The target is a C-type cytochrome from an unclassified Paenibacillus.

Target sequence: MKAALKTASAALLLALLAGCGSGGERGATAIEGPEQAVKLYKQSCISCHGTDLKGRMGPDTDLHDVGARLSEPEIQRQIEQGGDSMPAFGERLTADEIRVLSSWLSGLGKSE

Starting antibody Fv (heavy chain HC and light chain LC, each numbered sequentially): VH: QVQLQQSGTELKKPGASVKISCKATGYTITDYFMEWIKQRPGHGLEWIGEIYAEFGVTNYNENFKGKATFTANTSSNTVYMQLSSLTSEDSAVYYCAREGGRNYFDYWGQGTLVTVSA VL: DIVMTQSQKFMSTSVGDRVSVTCKASQNISSYLAWYQEKPGQSPKTLIYSASKRFSGVPDRFTGSASGTDFTLTITNVQSEDLAEYFCQQGYSFPLTFGGGTKLEIK

Predicted structure:
């Protein structure tokens, strides 16, 4: 049978945690991802897509859940060819660099 | 607790320059854009521009190109704005503010009054 | 540049009232609209972002809404400490731009 009796101290800790709530949409955390992908993003993409990946140039620049909307090859093509207001990166970044970005971005918005 | 502490009031003569500091506590400036805003009585609020400190990425309002220059010192967690060739039109309160995502400003400095008079 | 227009420069109200501050964008800005409060002698404070989302610590009596390019900050149960100037700001495109402000007087 379960050892449910050992959780009695959790109620006191919850009272203490109630005083530590913080608000705001954006957390204080850095961009999470593979080191090379995050570096490439910060150097080439961050001015338009933001430090929180939620976009700075209208809703079409929001990347926070892009992996739920686009496949990895679709993201790769978008980075290579660009779009309406997004420049093409096919001649600015190597194929490997674009692959590193698209692999990381394709995971955004997916459940673990 | 996020705080932006700006340098104190500046009294300057026309033609001089001034450098305003904005020291951040409670977060690392390499994680956010820092914005600069001018408030002049009768002219409302004007966005001057921004800096992403880690790589020195800047974006200036066209009206302030040649007037304002942004720099950062990541080891002191501080961003700077220099205003050059000061005129009476530069007399204002200047704010730094942190970009909160999607181009709004979440935390503001207390402001720095710059007065330019002969 | 996107022009943000706050057509009323001054408004007067009483404690307990409901008041609406309006802001009009010169083009579609989606929900990229924020509201700031500047009390006399203080720096601006963030009230609303993304048109309708309340920033941390902002009382429930402040509400943002949008209809097309028309944006509204509504203050219910107005308090004496709500004496301030209110600014809208668009975040849709650079340069970022502010409305001219609305000064709210509490009687």

All structures and binding effects here are computed estimates that would take experiments to confirm.

The first mutant is HC F55V, in CDR-H2, where the phenylalanine packs against the target's K42 and Q43. The predicted verdict is no real change, so the starting design remains the baseline. Valine keeps the Q43 contact, and the pose shifts: HC E99 gains a salt bridge to target R56, while LC Y49 loses a hydrogen bond to the backbone of target E25. The ring seems dispensable.

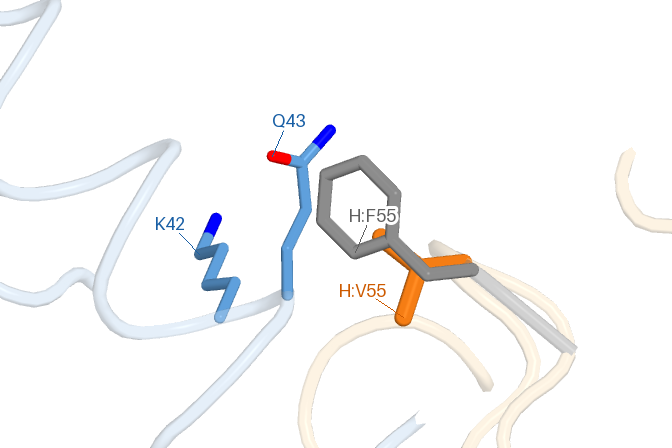
HC F55V beside target K42 and Q43, with the old binder laid onto the new pose; the old side chain is gray, the new one orange and the target blue. Dashes in these pictures mark polar contacts in a single prediction; only those that persist from model to model count as bonds in the text.

Next, HC F33Y is paired with HC F55R. The CDR-H1 residue HC F33 packs on target I46, S47, T51 and R56, and HC F55 on K42 and Q43. This mutant is predicted to perform far worse than the baseline, with no reliable binding mode. A hydroxyl might crowd the first site, or arginine might repel target K42, but the two can't be separated here.

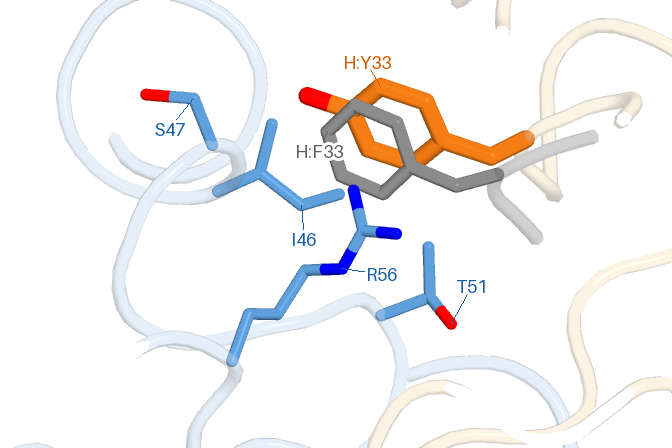
HC F33Y with target I46, S47, T51 and R56.

HC Y52T replaces a CDR-H2 ring that lies against target K42, I46 and T51. The mutation severely compromises predicted affinity, and the complex can't be modelled with confidence. Threonine is probably too short to cover that surface.

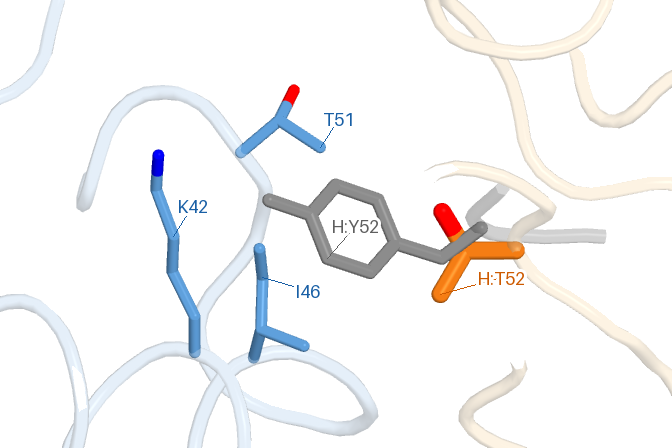
HC Y52T with target K42, I46 and T51.

HC F55A cuts the side chain touching target K42 and Q43 down to a methyl group. It leaves the antibody an equally good binder in the prediction. Alanine only grazes those residues, while HC E54 now packs on target K42 and HC R102 forms a salt bridge with target D62. Again, bulk looks unnecessary here.

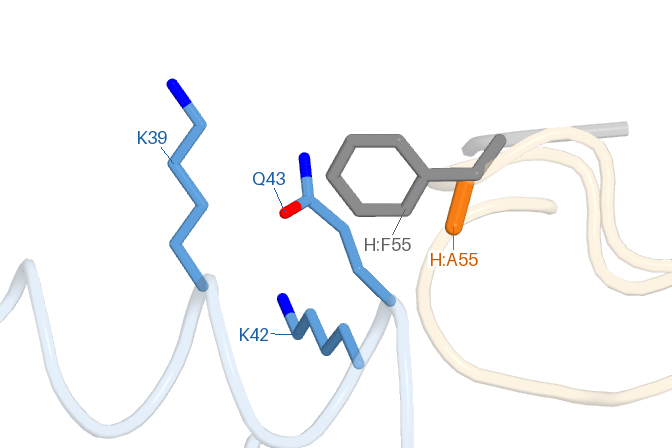
HC F55A near target K39, K42 and Q43.

HC Y52D puts an acid in place of the tyrosine on target K42, I46 and T51. In the baseline, it shifts predicted binding very unfavorably, and no dependable pose emerges. Pairing with the lysine might seem plausible, but aspartate likely gives up too much packing and brings a charge next to hydrophobic I46.

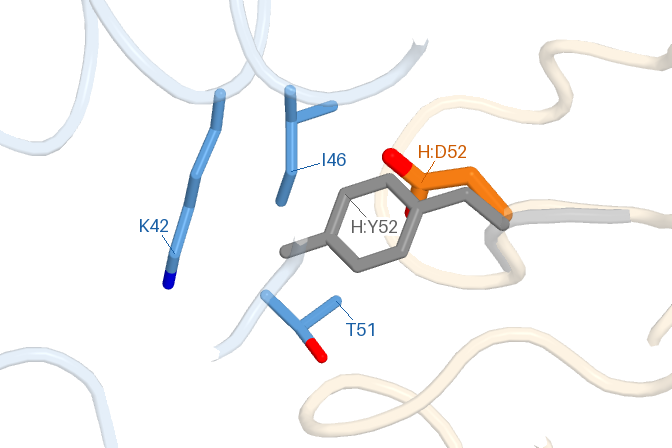
HC Y52D laid onto the earlier design's pose, with target K42, I46 and T51.

HC D31T changes a CDR-H1 residue that only brushes target R26, A30 and T51. The computed effect is negligible. Threonine is similarly peripheral, lightly touching target T29 and T51. The pose moves, gaining the salt bridge from HC R102 to target D62 and losing the LC Y49 bond to the target's E25 backbone.

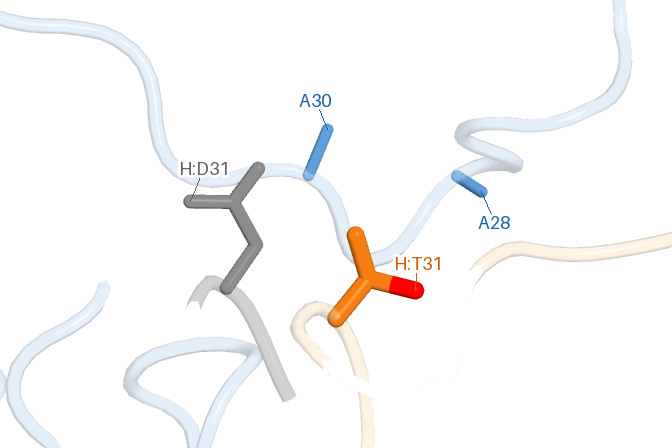
HC D31T near target A28 and A30.

LC Y32W is in CDR-L1, where the tyrosine packs on target G58 and P59 and hydrogen bonds to the G58 backbone. The mutant is predicted to outperform the baseline and takes its place. Tryptophan drops that bond but spreads over target G55, R56, G58 and P59, and LC Y92 reaches P59 too, though LC Y49 loses its bond to the target's E25 backbone. Glycines leave a loop's backbone exposed, so wider coverage by a flat ring is a plausible reason.

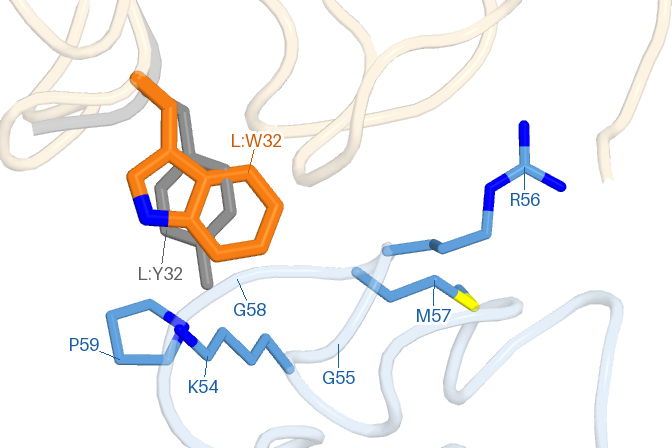
LC Y32W along the target loop from K54 to P59.

HC E54V removes the CDR-H2 glutamate that forms a salt bridge with target K42. The mutation lowers predicted affinity. Valine finds no lasting contact with the target, which suggests that the charge pair contributes.

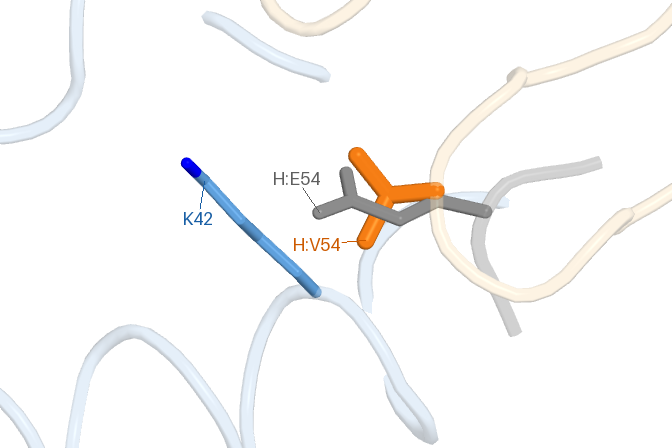
HC E54V with target K42.

HC E99S shortens a CDR-H3 residue in marginal contact with target T51 and R56. The antibody is expected to bind about as well as before. Serine just grazes R56, while HC Y32 picks up target A28 and HC Y104 bonds to the backbone of target E25. The acid may be spare because HC E35 and HC E50 already pair with R56.

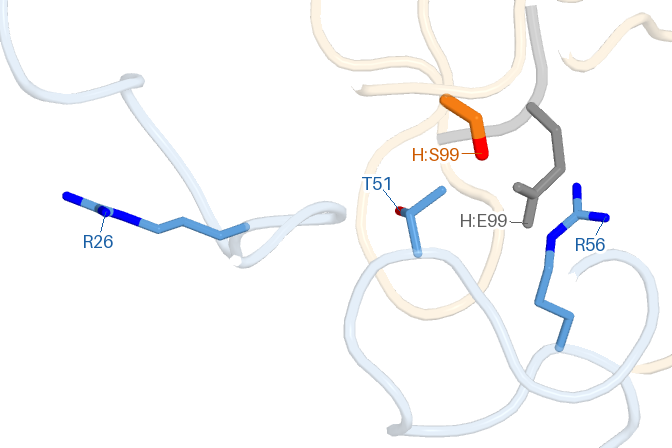
HC E99S with target R26, T51 and R56.

LC G91L adds a side chain in CDR-L3, where the glycine hardly touches target R56. This moves predicted binding in the wrong direction. Leucine gains no real contact, HC N103 loses its hydrogen bonds to both the backbone and side chain of target R56, and LC Y92 comes off target P59. The added bulk probably disturbs how its neighbors hold this loop.

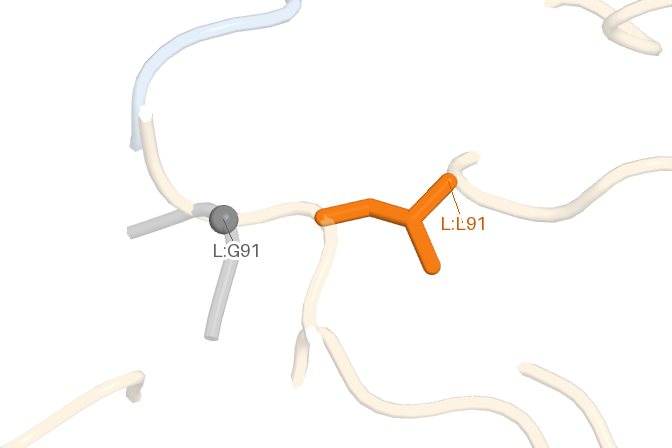
LC G91L, with no target residue close enough to be drawn.

HC Y52F comes with LC W32Y, a return to the original residue. HC Y52 packs on target K42, I46 and T51, and LC W32 on G55, R56, G58 and P59. The computed verdict is detrimental. Phenylalanine keeps the same partners, whereas the restored tyrosine packs only on P59. Undoing the earlier gain could explain the drop, although a cost from the missing heavy-chain hydroxyl can't be excluded.

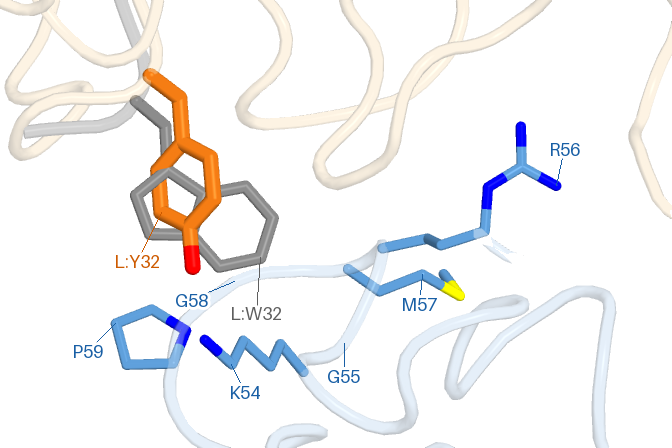
LC W32Y along target residues K54 to P59.

LC F55I and LC Y92R go in together. LC F55, in CDR-L2, has no persistent target contact, while LC Y92, in CDR-L3, packs on target G58 and P59 and makes a backbone-to-backbone hydrogen bond with G58. The mutant is predicted to perform on par with the baseline. Isoleucine also stays off the target. Arginine still packs on G58 and bonds to the M57 backbone, perhaps making up for the contacts lost.

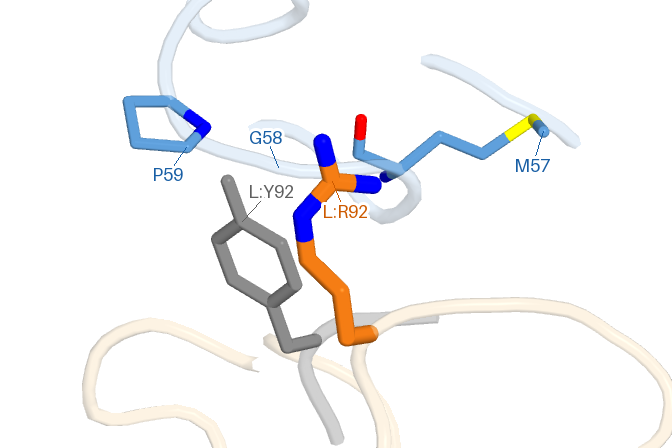
LC Y92R with target M57, G58 and P59.

HC Y104F in CDR-H3 and LC S56N in CDR-L2 alter residues that have no stable hold on the target in this baseline. Predicted affinity is essentially unchanged. Phenylalanine packs on target E25 and asparagine brushes S22, so these light contacts near the target's N-terminal end seem to add little.

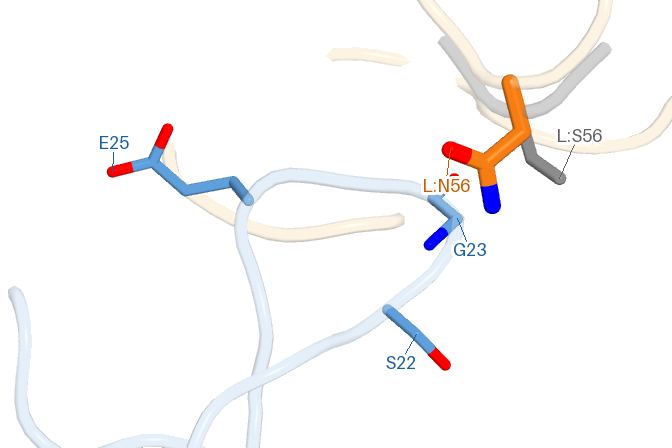
LC S56N near target S22, G23 and E25.

HC D31S is combined with HC F33Y. The aspartate just touches target T51, and the phenylalanine packs on I46, S47, T51 and R56. The pair leaves a much weaker binder in the prediction, without a credible pose. Both mutants containing HC F33Y have now lost the pose, and HC D31 tolerated threonine, so the added hydroxyl is the main suspect, though it is never tested alone.

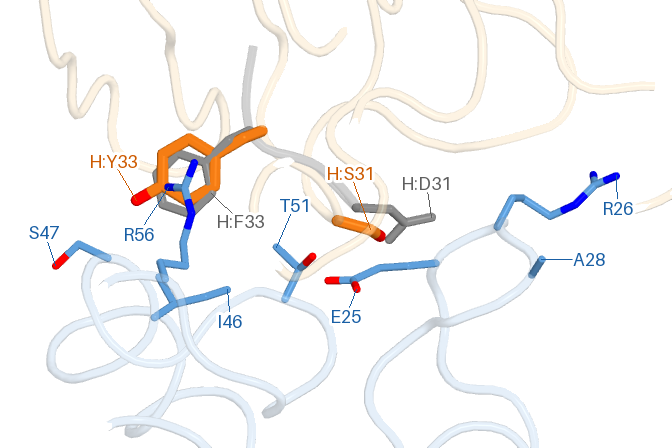
HC F33Y and HC D31S with target residues including A28, I46, S47, T51 and R56.

HC F55V is now tried in the baseline carrying LC W32, where the phenylalanine packs on target K39, K42 and Q43. It shifts predicted binding favorably and is carried forward. Valine stays on K42 and Q43, and LC S30 gains contact with target P59. A smaller residue may let the Fv settle better, but the contacts don't really explain why the same mutation was neutral earlier.

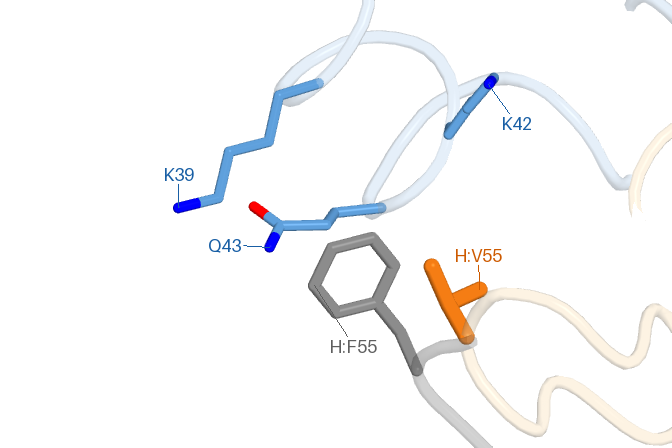
HC F55V with target K39, K42 and Q43.

HC R102Y replaces a CDR-H3 arginine that hydrogen bonds to the backbone of target K54 and forms a salt bridge with D62. The predicted effect is harmful. Tyrosine packs on target R26 instead, and both LC S30 and LC W32 lose target P59. A ring apparently can't replace the arginine's polar links, and the grip on the neighboring loop loosens with them.

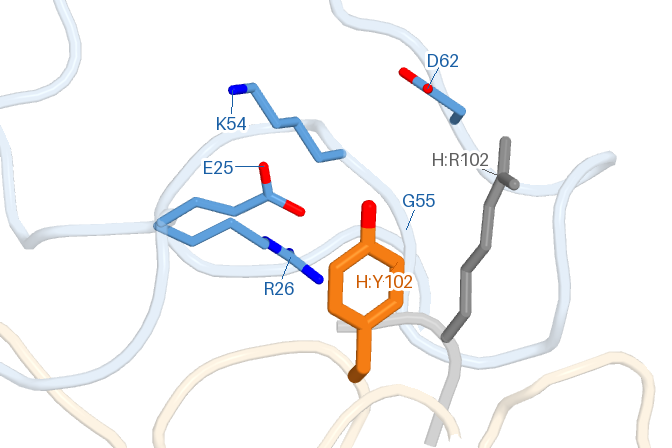
HC R102Y with target E25, R26, K54, G55 and D62.

HC E54D is then tried together with HC R102Y. The glutamate packs and forms a salt bridge with target K42, and the arginine holds the K54 backbone and D62. This mutant is expected to do worse than the baseline. Aspartate keeps both interactions with K42, while tyrosine again goes to target R26, and the shifted pose takes HC F33 off target S47. Since HC R102Y is unfavorable alone, it probably accounts for the loss, and the shorter acid offers no rescue.

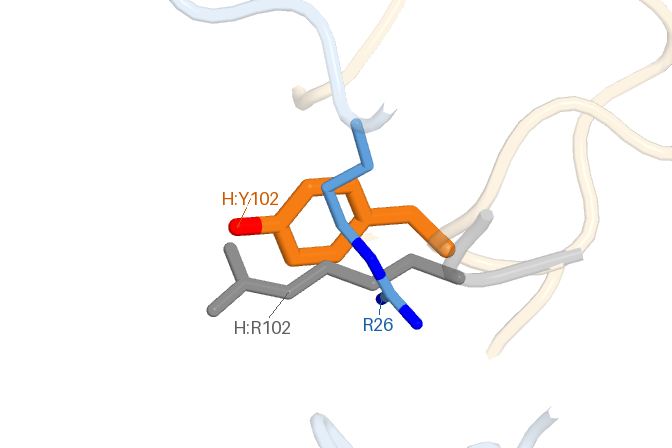
HC R102Y with target R26, the old binder laid onto the new pose.

HC G101Q is paired with LC W32Q. The CDR-H3 glycine scarcely touches target D52, and the tryptophan covers target G55, R56, G58 and P59. The mutations boost predicted affinity, and both are kept. HC Q101 hydrogen bonds to target T51 and packs on D52, while LC Q32 bonds to the backbone of R56 and G58. As the pose shifts, HC E99 pairs with target R56, and HC R102 trades target D62 for D52 and bonds to the G55 backbone. This polar network likely outweighs the lost packing on P59, but neither glutamine can be credited alone.

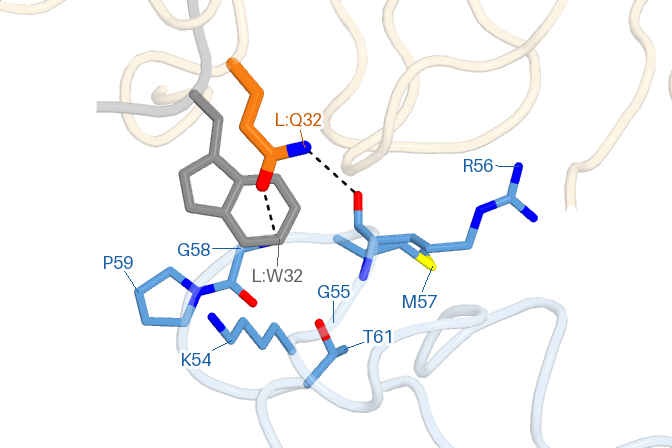
LC W32Q with target residues K54 to P59 and T61.

That mutant is the best overall. It differs from the start by HC F55V, HC G101Q and LC Y32Q, and is predicted to bind far better, with a confidently modelled interface.

Final sequence: VH: QVQLQQSGTELKKPGASVKISCKATGYTITDYFMEWIKQRPGHGLEWIGEIYAEVGVTNYNENFKGKATFTANTSSNTVYMQLSSLTSEDSAVYYCAREGQRNYFDYWGQGTLVTVSA VL: DIVMTQSQKFMSTSVGDRVSVTCKASQNISSQLAWYQEKPGQSPKTLIYSASKRFSGVPDRFTGSASGTDFTLTITNVQSEDLAEYFCQQGYSFPLTFGGGTKLEIK

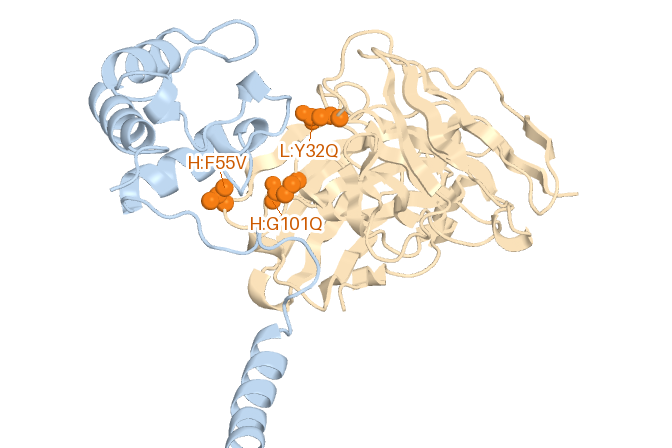
The whole final complex, with the target pale blue, the binder pale orange and the side chains that differ from the start as orange spheres.

For this target, the predictions favor aromatic packing on the helical patch and polar contacts along the adjoining loop. HC F33 and HC Y52 cover target I46 and T51, and both are best left as they are. Avoid short or acidic replacements for HC Y52, and be wary of a hydroxyl on HC F33. Target K42 prefers an acid at HC 54, while a compact valine is enough at HC 55.

In the loop, target R56 is the hub, held by the acids HC E35, HC E50 and, less critically, HC E99, with hydrogen bonds from HC N103. Keeping glycine at LC 91 appears to protect those bonds, and HC 102 does better with arginine than tyrosine. The backbone around target G55 to G58 suits either a broad tryptophan at LC 32 or, in the best predicted design, a hydrogen-bonding glutamine there together with another at HC 101 reaching target T51 and D52. Mutations at the rim, toward the target's N-terminal stretch, bring little predicted benefit.